The target was a bacterial arsenate reductase.

Target sequence: MSTVTIYHNPACGTSRNTLALIREKGIEPTVVEYLKTGWTKPQLTALLVKMGKAPRDILRVRGTPAEELGLTAPDASDDSILEAMTQHPILVERPIADTPKGAAICRPAETVLTLL

Starting binder sequence: DPLIEYDLVNAQLDVDDEEVDPDDATKRTEKLILRYYKKYIKASPKQKRFYKRMIRRLTKKFKKQVNKIMRPYYRRRRKRNGGKGHKKHKKKHQ

This is the structural model for those sequences.
Amino acid sequence: MSTVTIYHNPACGTSRNTLALIREKGIEPTVVEYLKTGWTKPQLTALLVKMGKAPRDILRVRGTPAEELGLTAPDASDDSILEAMTQHPILVERPIADTPKGAAICRPAETVLTLL
Amino acid sequence: DPLIEYDLVNAQLDVDDEEVDPDDATKRTEKLILRYYKKYIKASPKQKRFYKRMIRRLTKKFKKQVNKIMRPYYRRRRKRNGGKGHKKHKKKHQ
Repeated sequence: MSTVTIYHNPACGTSRNTLALIREKGIEPTVVEYLKTGWTKPQLTALLVKMGKAPRDILRVRGTPAEELGLTAPDASDDSILEAMTQHPILVERPIADTPKGAAICRPAETVLTLL
Repeated sequence: DPLIEYDLVNAQLDVDDEEVDPDDATKRTEKLILRYYKKYIKASPKQKRFYKRMIRRLTKKFKKQVNKIMRPYYRRRRKRNGGKGHKKHKKKHQ
């Protein structure tokens, strides 16, 4: 039994398009509004491992306090970025799809089709 | 988190995987919000309420600015119906 989860921001066009593509395949995903639920460190760590990425690779800079928090500095550690993401959910790029085949930031939205 | 509404508004600038570049006044509002947020995260519990209120007020201003910028993009996604004045008159909000 496959389980599809999308970490979703309903105000974001790419996130809405990604959700629509999942539904067009006949799948009703678990929709997590991560700005409301927040992130835990185990949750983010599991996603990062599955994506094969470091925290800086999923750090959202535009429109977030990432620069003000020093997270864009070359010497910012992976652990400091990860910890900031658990405290400030807006710092994680969106949307993230997580499926039995893998996990990815779906920008562009069509990326999700490789995971279904 | 006092930036949730700000992030929802900011996300509206993300159209078809491209970010619309806001004008200087809107960028200044955004910068002020982020500066107050930096103060908010370092603030004592008593001060957090003040900074949260300031972020909320600035976010309302930011929302109006973004709506004005995005109006042409909304027209492209909808027919050019001239705003029809179809305001939900009701407010049955209790």

All structures and binding effects described here were computed, not measured.

## Design 1: L3F and K38V

Binder L3, in helix 1, lay against target P65 and I90, while K38, in helix 2, rested on target E68. The predicted verdict on L3F with K38V was improved binding, and this design became the incumbent, the best so far and the basis for further mutations. F3 kept both partners, and V38 added target L69. Extra nonpolar contact may have helped, but neither mutation could be credited alone.

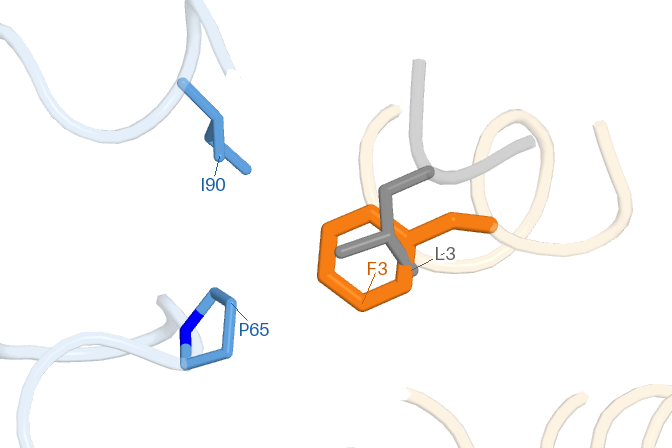
L3F beside target P65 and I90, with the old side chain gray, the new one orange and target residues blue. These views use one predicted model apiece and draw its polar contacts as dashes; a bond that most other predictions lack is treated as absent in the text.

## Design 2: Y6S and V38H

Binder Y6, in helix 1, lay against target G63 and hydrogen-bonded to its backbone; V38 touched target E68 and L69. After Y6S and V38H, the binder was predicted to hold on far more loosely than the incumbent. The complex could not be modelled reliably, so the new contacts were unknown. Losing the tyrosine's ring and reach was one possible cause.

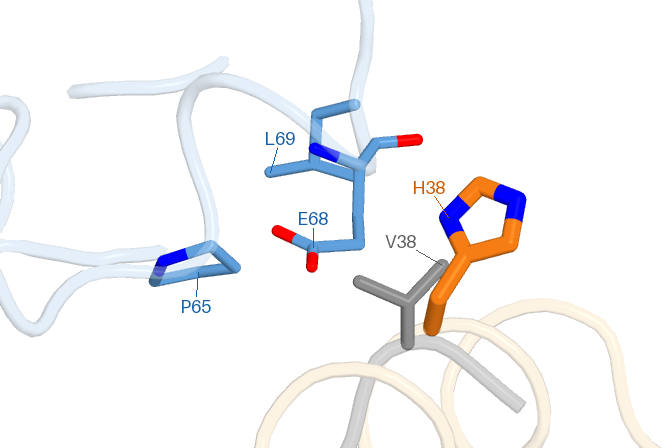
V38H beside target P65, E68 and L69.

## Design 3: D7E and N10Y

In the incumbent's helix 1, D7 touched target I90, and N10 only grazed target R60, R62 and G63. Carrying D7E and N10Y, the design was expected to be a far stronger binder, and it became the incumbent. E7 kept I90 and added a hydrogen bond to target N9 and a salt bridge to R60, while Y10 settled against target R62 and G63. Both longer side chains seemed to span gaps that their predecessors had bridged poorly.

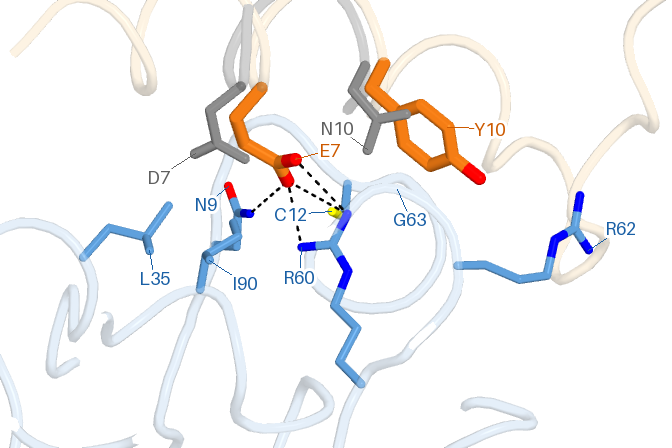
D7E and N10Y among target N9, R60, R62, G63 and I90.

## Design 4: F3L

Binder F3 sat against target P65 and I90, and F3L restored the starting leucine. Predicted binding improved, making this the incumbent. L3 kept the same partners, while binder Y6 gained target I90 and binder L8 gained target A11. The smaller side chain may have let helix 1 seat more closely.

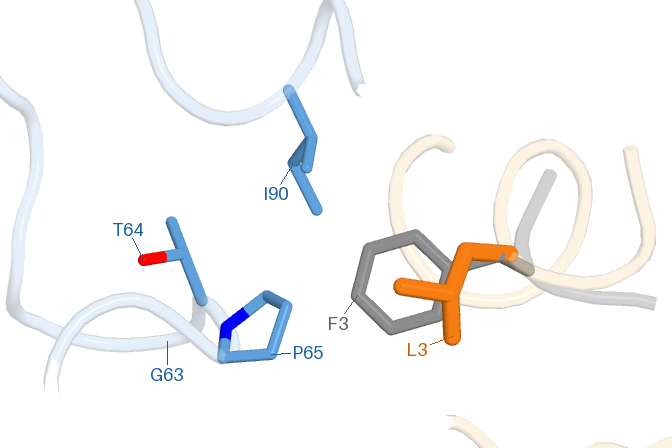
F3L beside target G63, T64, P65 and I90.

## Design 5: D14H and D17N

In the loop after helix 1, binder D14 formed salt bridges with target R94 and R107, hydrogen-bonded to G13 and T14, and touched C12. Binder D17 hydrogen-bonded to target T14 and the A109 backbone, touched P108 and lay near E110. After D14H and D17N, the modelled hold was looser than the incumbent's. H14 merely brushed target R107, and the new asparagine scarcely reached target N17. Removing both carboxylates probably undid the loop's polar network.

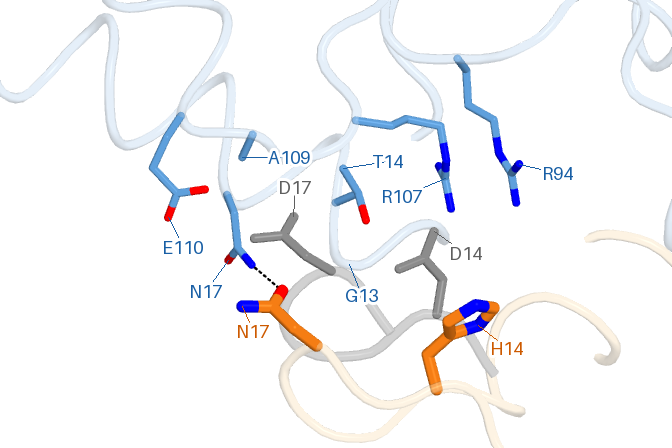
D14H and D17N among target G13, T14, N17, R94 and R107.

## Design 6: E7L and D17N

Binder E7 engaged target N9, R60, L35 and I90, and D17 contacted target T14, P108 and A109. With E7L and D17N, the design was predicted to be a weaker binder than the incumbent. L7 retained only I90, since leucine offered neither charge nor side-chain hydrogen bonds. Binder N17 hydrogen-bonded to target E110 and the A109 backbone, but relief from charge repulsion apparently did not offset the combined losses.

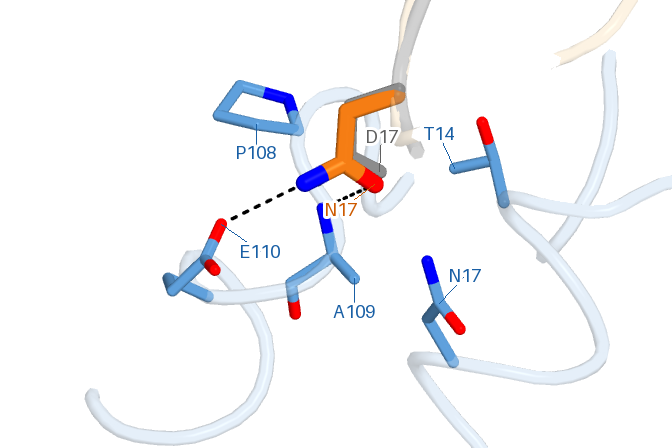
D17N beside target T14, P108, A109 and E110.

## Design 7: D1Y and R77E

Binder D1, at the amino terminus, grazed target P89, and R77, in helix 3, lay near the like charge of target R16. The computed verdict on D1Y with R77E was much worse binding. Y1 lay on target H88 and P89, E77 found no lasting partner, and binder L3 and Y6 both lost target I90, with L3 also leaving P65. The new ring may have displaced helix 1, although neither mutation was tested alone.

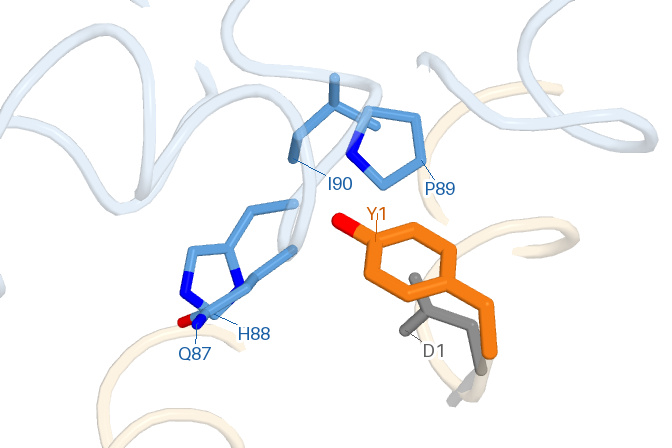
D1Y beside target Q87, H88, P89 and I90.

## Design 8: K31T and L34Y

In helix 2, binder K31 had no stable target contact, while L34 rested on target T64 and P65. After K31T and L34Y, the binder was predicted to hold on about as tightly as the incumbent, which was retained. T31 remained unengaged. Y34 hydrogen-bonded to the backbone of target G63 and T64 and reached E68, but binder Y10 lost target R62, so gains and losses may have cancelled.

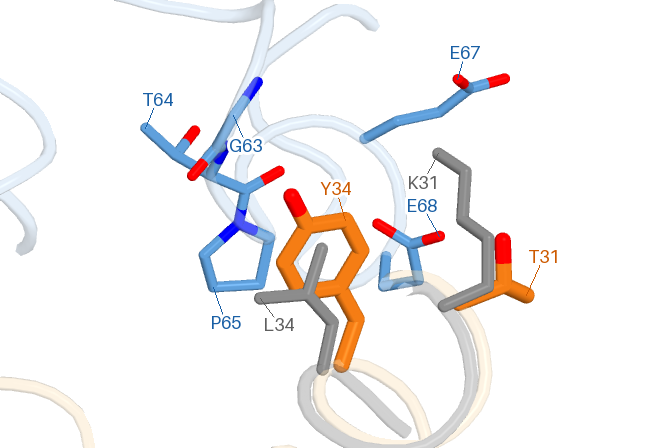
L34Y and K31T with target G63, T64, P65 and E68.

## Design 9: Y10T and V38F

Binder Y10 lay against target R62 and G63, and V38 against target E68. Carrying Y10T and V38F, the design was expected to bind far more weakly than the incumbent. T10 only skimmed target R60 and R62, F38 gained no partner beyond E68, and binder L3 lost target I90. Threonine was probably too short to replace the ring, and bulk at position 38 may have added to the cost.

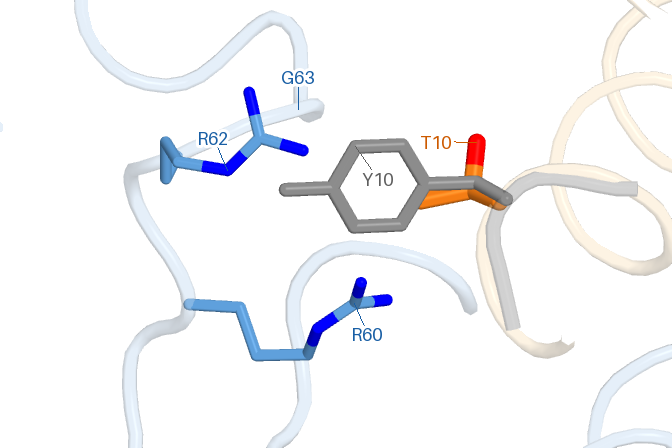
Y10T beside target R60, R62 and G63.

## Design 10: R77L

R77L removed the binder's positive charge near target R16. The predicted verdict was steady binding, and the incumbent stayed. L77 made no persistent target contact, suggesting that this position, and any repulsion it felt, mattered little.

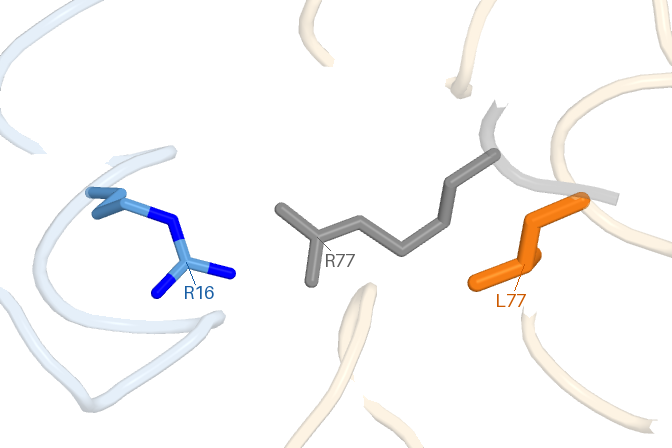
R77L with target R16.

## Design 11: E30N and I41Q

In helix 2, binder E30 grazed target G63 and I41 leaned on target H88. After E30N and I41Q, the modelled hold was about as tight as the incumbent's, and neither mutation was kept. N30 and Q41 reproduced the old contacts, so neither position seemed to depend on its original chemistry.

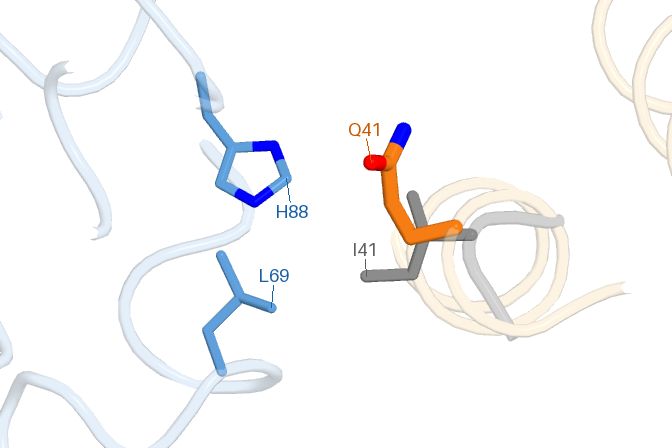
I41Q beside target L69 and H88.

## Design 12: L34H

Binder L34 rested on target T64 and P65. Carrying L34H, the design was predicted to bind much like the incumbent, which remained in place. H34 kept both partners, added target G63 and E68, and made the same backbone hydrogen bonds as tyrosine had. Those bonds may only have repaid the cost of stripping water from the polar groups.

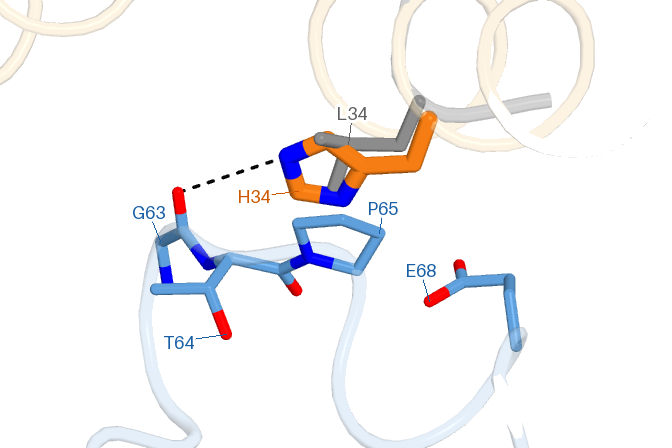
L34H beside target G63, T64, P65 and E68.

## Design 13: D14R

D14R reversed the charge of the binder aspartate that bridged target R94 and R107. Computed binding worsened greatly. R14 faced both arginines with a like charge, binder A11 lost target C12, and binder D17 lost target P108 and A109. Repulsion probably dislodged the loop, and this single mutation showed how much depended on position 14.

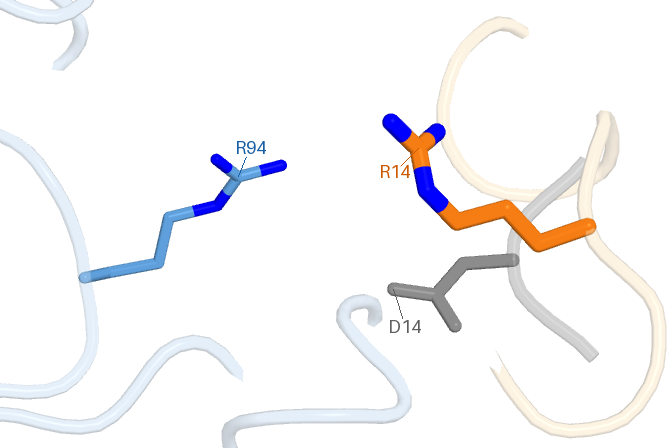
D14R near target R94, with the old binder laid onto the new pose.

## Design 14: Y10T

Y10T, this time alone, removed the binder ring that covered target R62 and G63. Afterward, the binder was predicted to hold on more loosely than the incumbent. T10 scarcely reached target R60 and G63, and binder L3 and L8 lost target I90 and A11, respectively. The ring thus appeared to steady helix 1. The loss was smaller than in design 9, implying that V38F had contributed there.

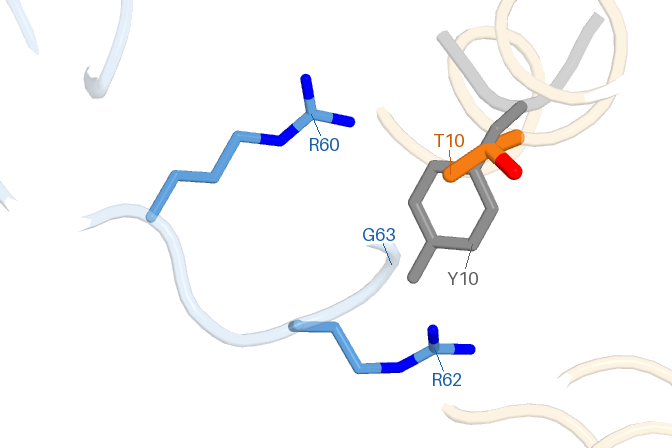
Y10T with target R60, R62 and G63.

## Design 15: Y10T and D14S

Binder Y10 contacted target R62 and G63, while D14 engaged target C12, G13, T14, R94 and R107. With Y10T and D14S, the design was expected to be a far weaker binder than the incumbent. Neither new residue kept a stable contact, and binder D17 lost target P108 and A109. The drop exceeded that of Y10T alone, suggesting that losing the charge at position 14 was costly even without reversing it.

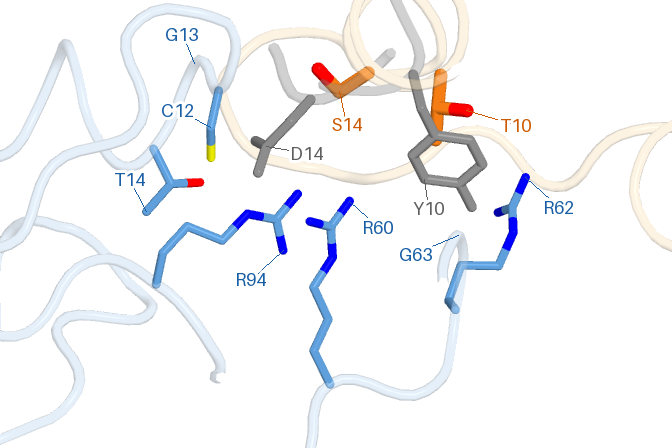
D14S and Y10T among target C12, G13, T14, R62, G63 and R94.

## Design 16: A11L and V38I

Binder A11, in helix 1, sat against target A11 and C12, and binder V38 touched target E68. The predicted verdict on A11L with V38I was worse binding. L11 kept both partners and I38 added target L69, but binder D14 lost target C12 and its backbone hydrogen bond to G13. Leucine may have wedged the neighboring loop away, though its effect was not separated from that of V38I.

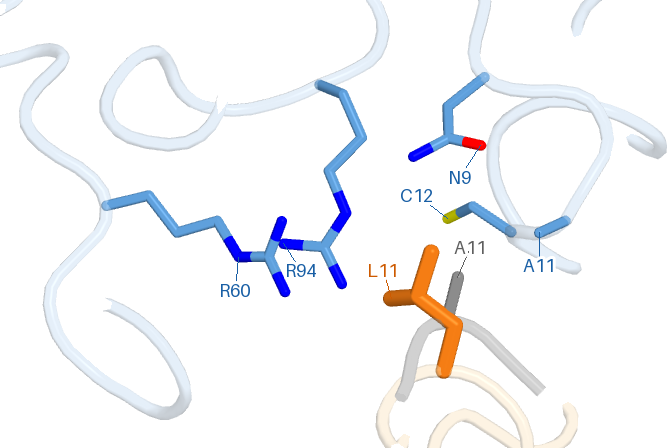
A11L among target N9, A11, C12, R60 and R94.

## Design 17: V38K

Binder V38 touched target E68, and V38K restored the starting lysine. After this mutation, the computed hold was about as tight as that of the incumbent, which was kept. K38 also rested on E68, so valine appeared to offer little advantage here. With leucine also preferred at position 3 in design 4, the gain in design 1 remained unexplained and may have depended on the surrounding sequence.

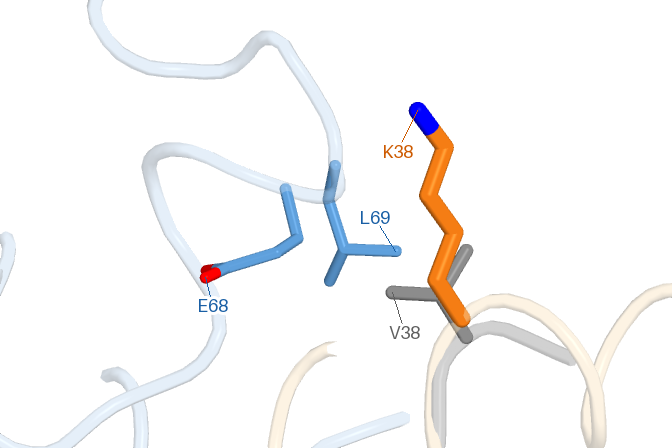
V38K beside target E68 and L69.

## What the predictions favored

Design 4 ranked best overall. It carried D7E, N10Y and K38V and was predicted to bind far better than the start, with a confidently modelled interface.

Final binder sequence: DPLIEYELVYAQLDVDDEEVDPDDATKRTEKLILRYYVKYIKASPKQKRFYKRMIRRLTKKFKKQVNKIMRPYYRRRRKRNGGKGHKKHKKKHQ

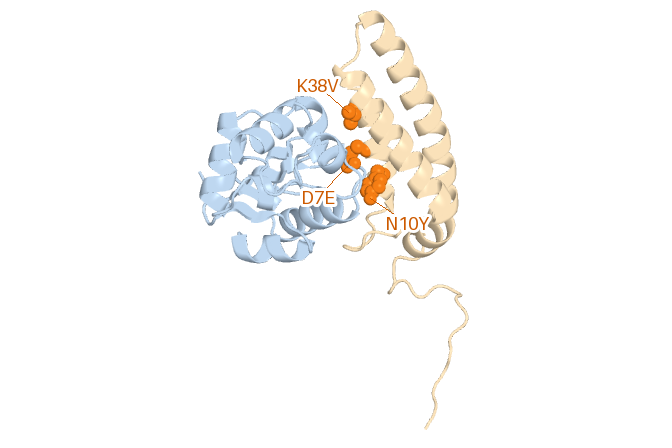
The whole final complex, with the target pale blue, the binder pale orange and side chains that differ from the start as orange spheres.

The predictions favored a binder that met the target's arginines with well-placed acids. The clearest case was aspartate at binder position 14, facing target R94 and R107. Glutamate at 7, reaching target R60 and N9, and aspartate at 17 also belonged to the best design, although both positions were changed only in pairs. At binder position 10, a tyrosine lying on target R62 and G63 was preferred to the short threonine.

Around these polar contacts, the predictions favored fit over bulk. Leucine surpassed phenylalanine at binder position 3, against target P65 and I90, and paired mutations tentatively supported keeping tyrosine at 6 and alanine at 11. Binder positions 30, 31, 34, 41 and 77 each tolerated a change without benefit, and 38 accepted valine or lysine. The changes to avoid were removing or reversing the charge at 14, losing the ring at 10 and, less certainly, adding bulk at 1, 11 or 38.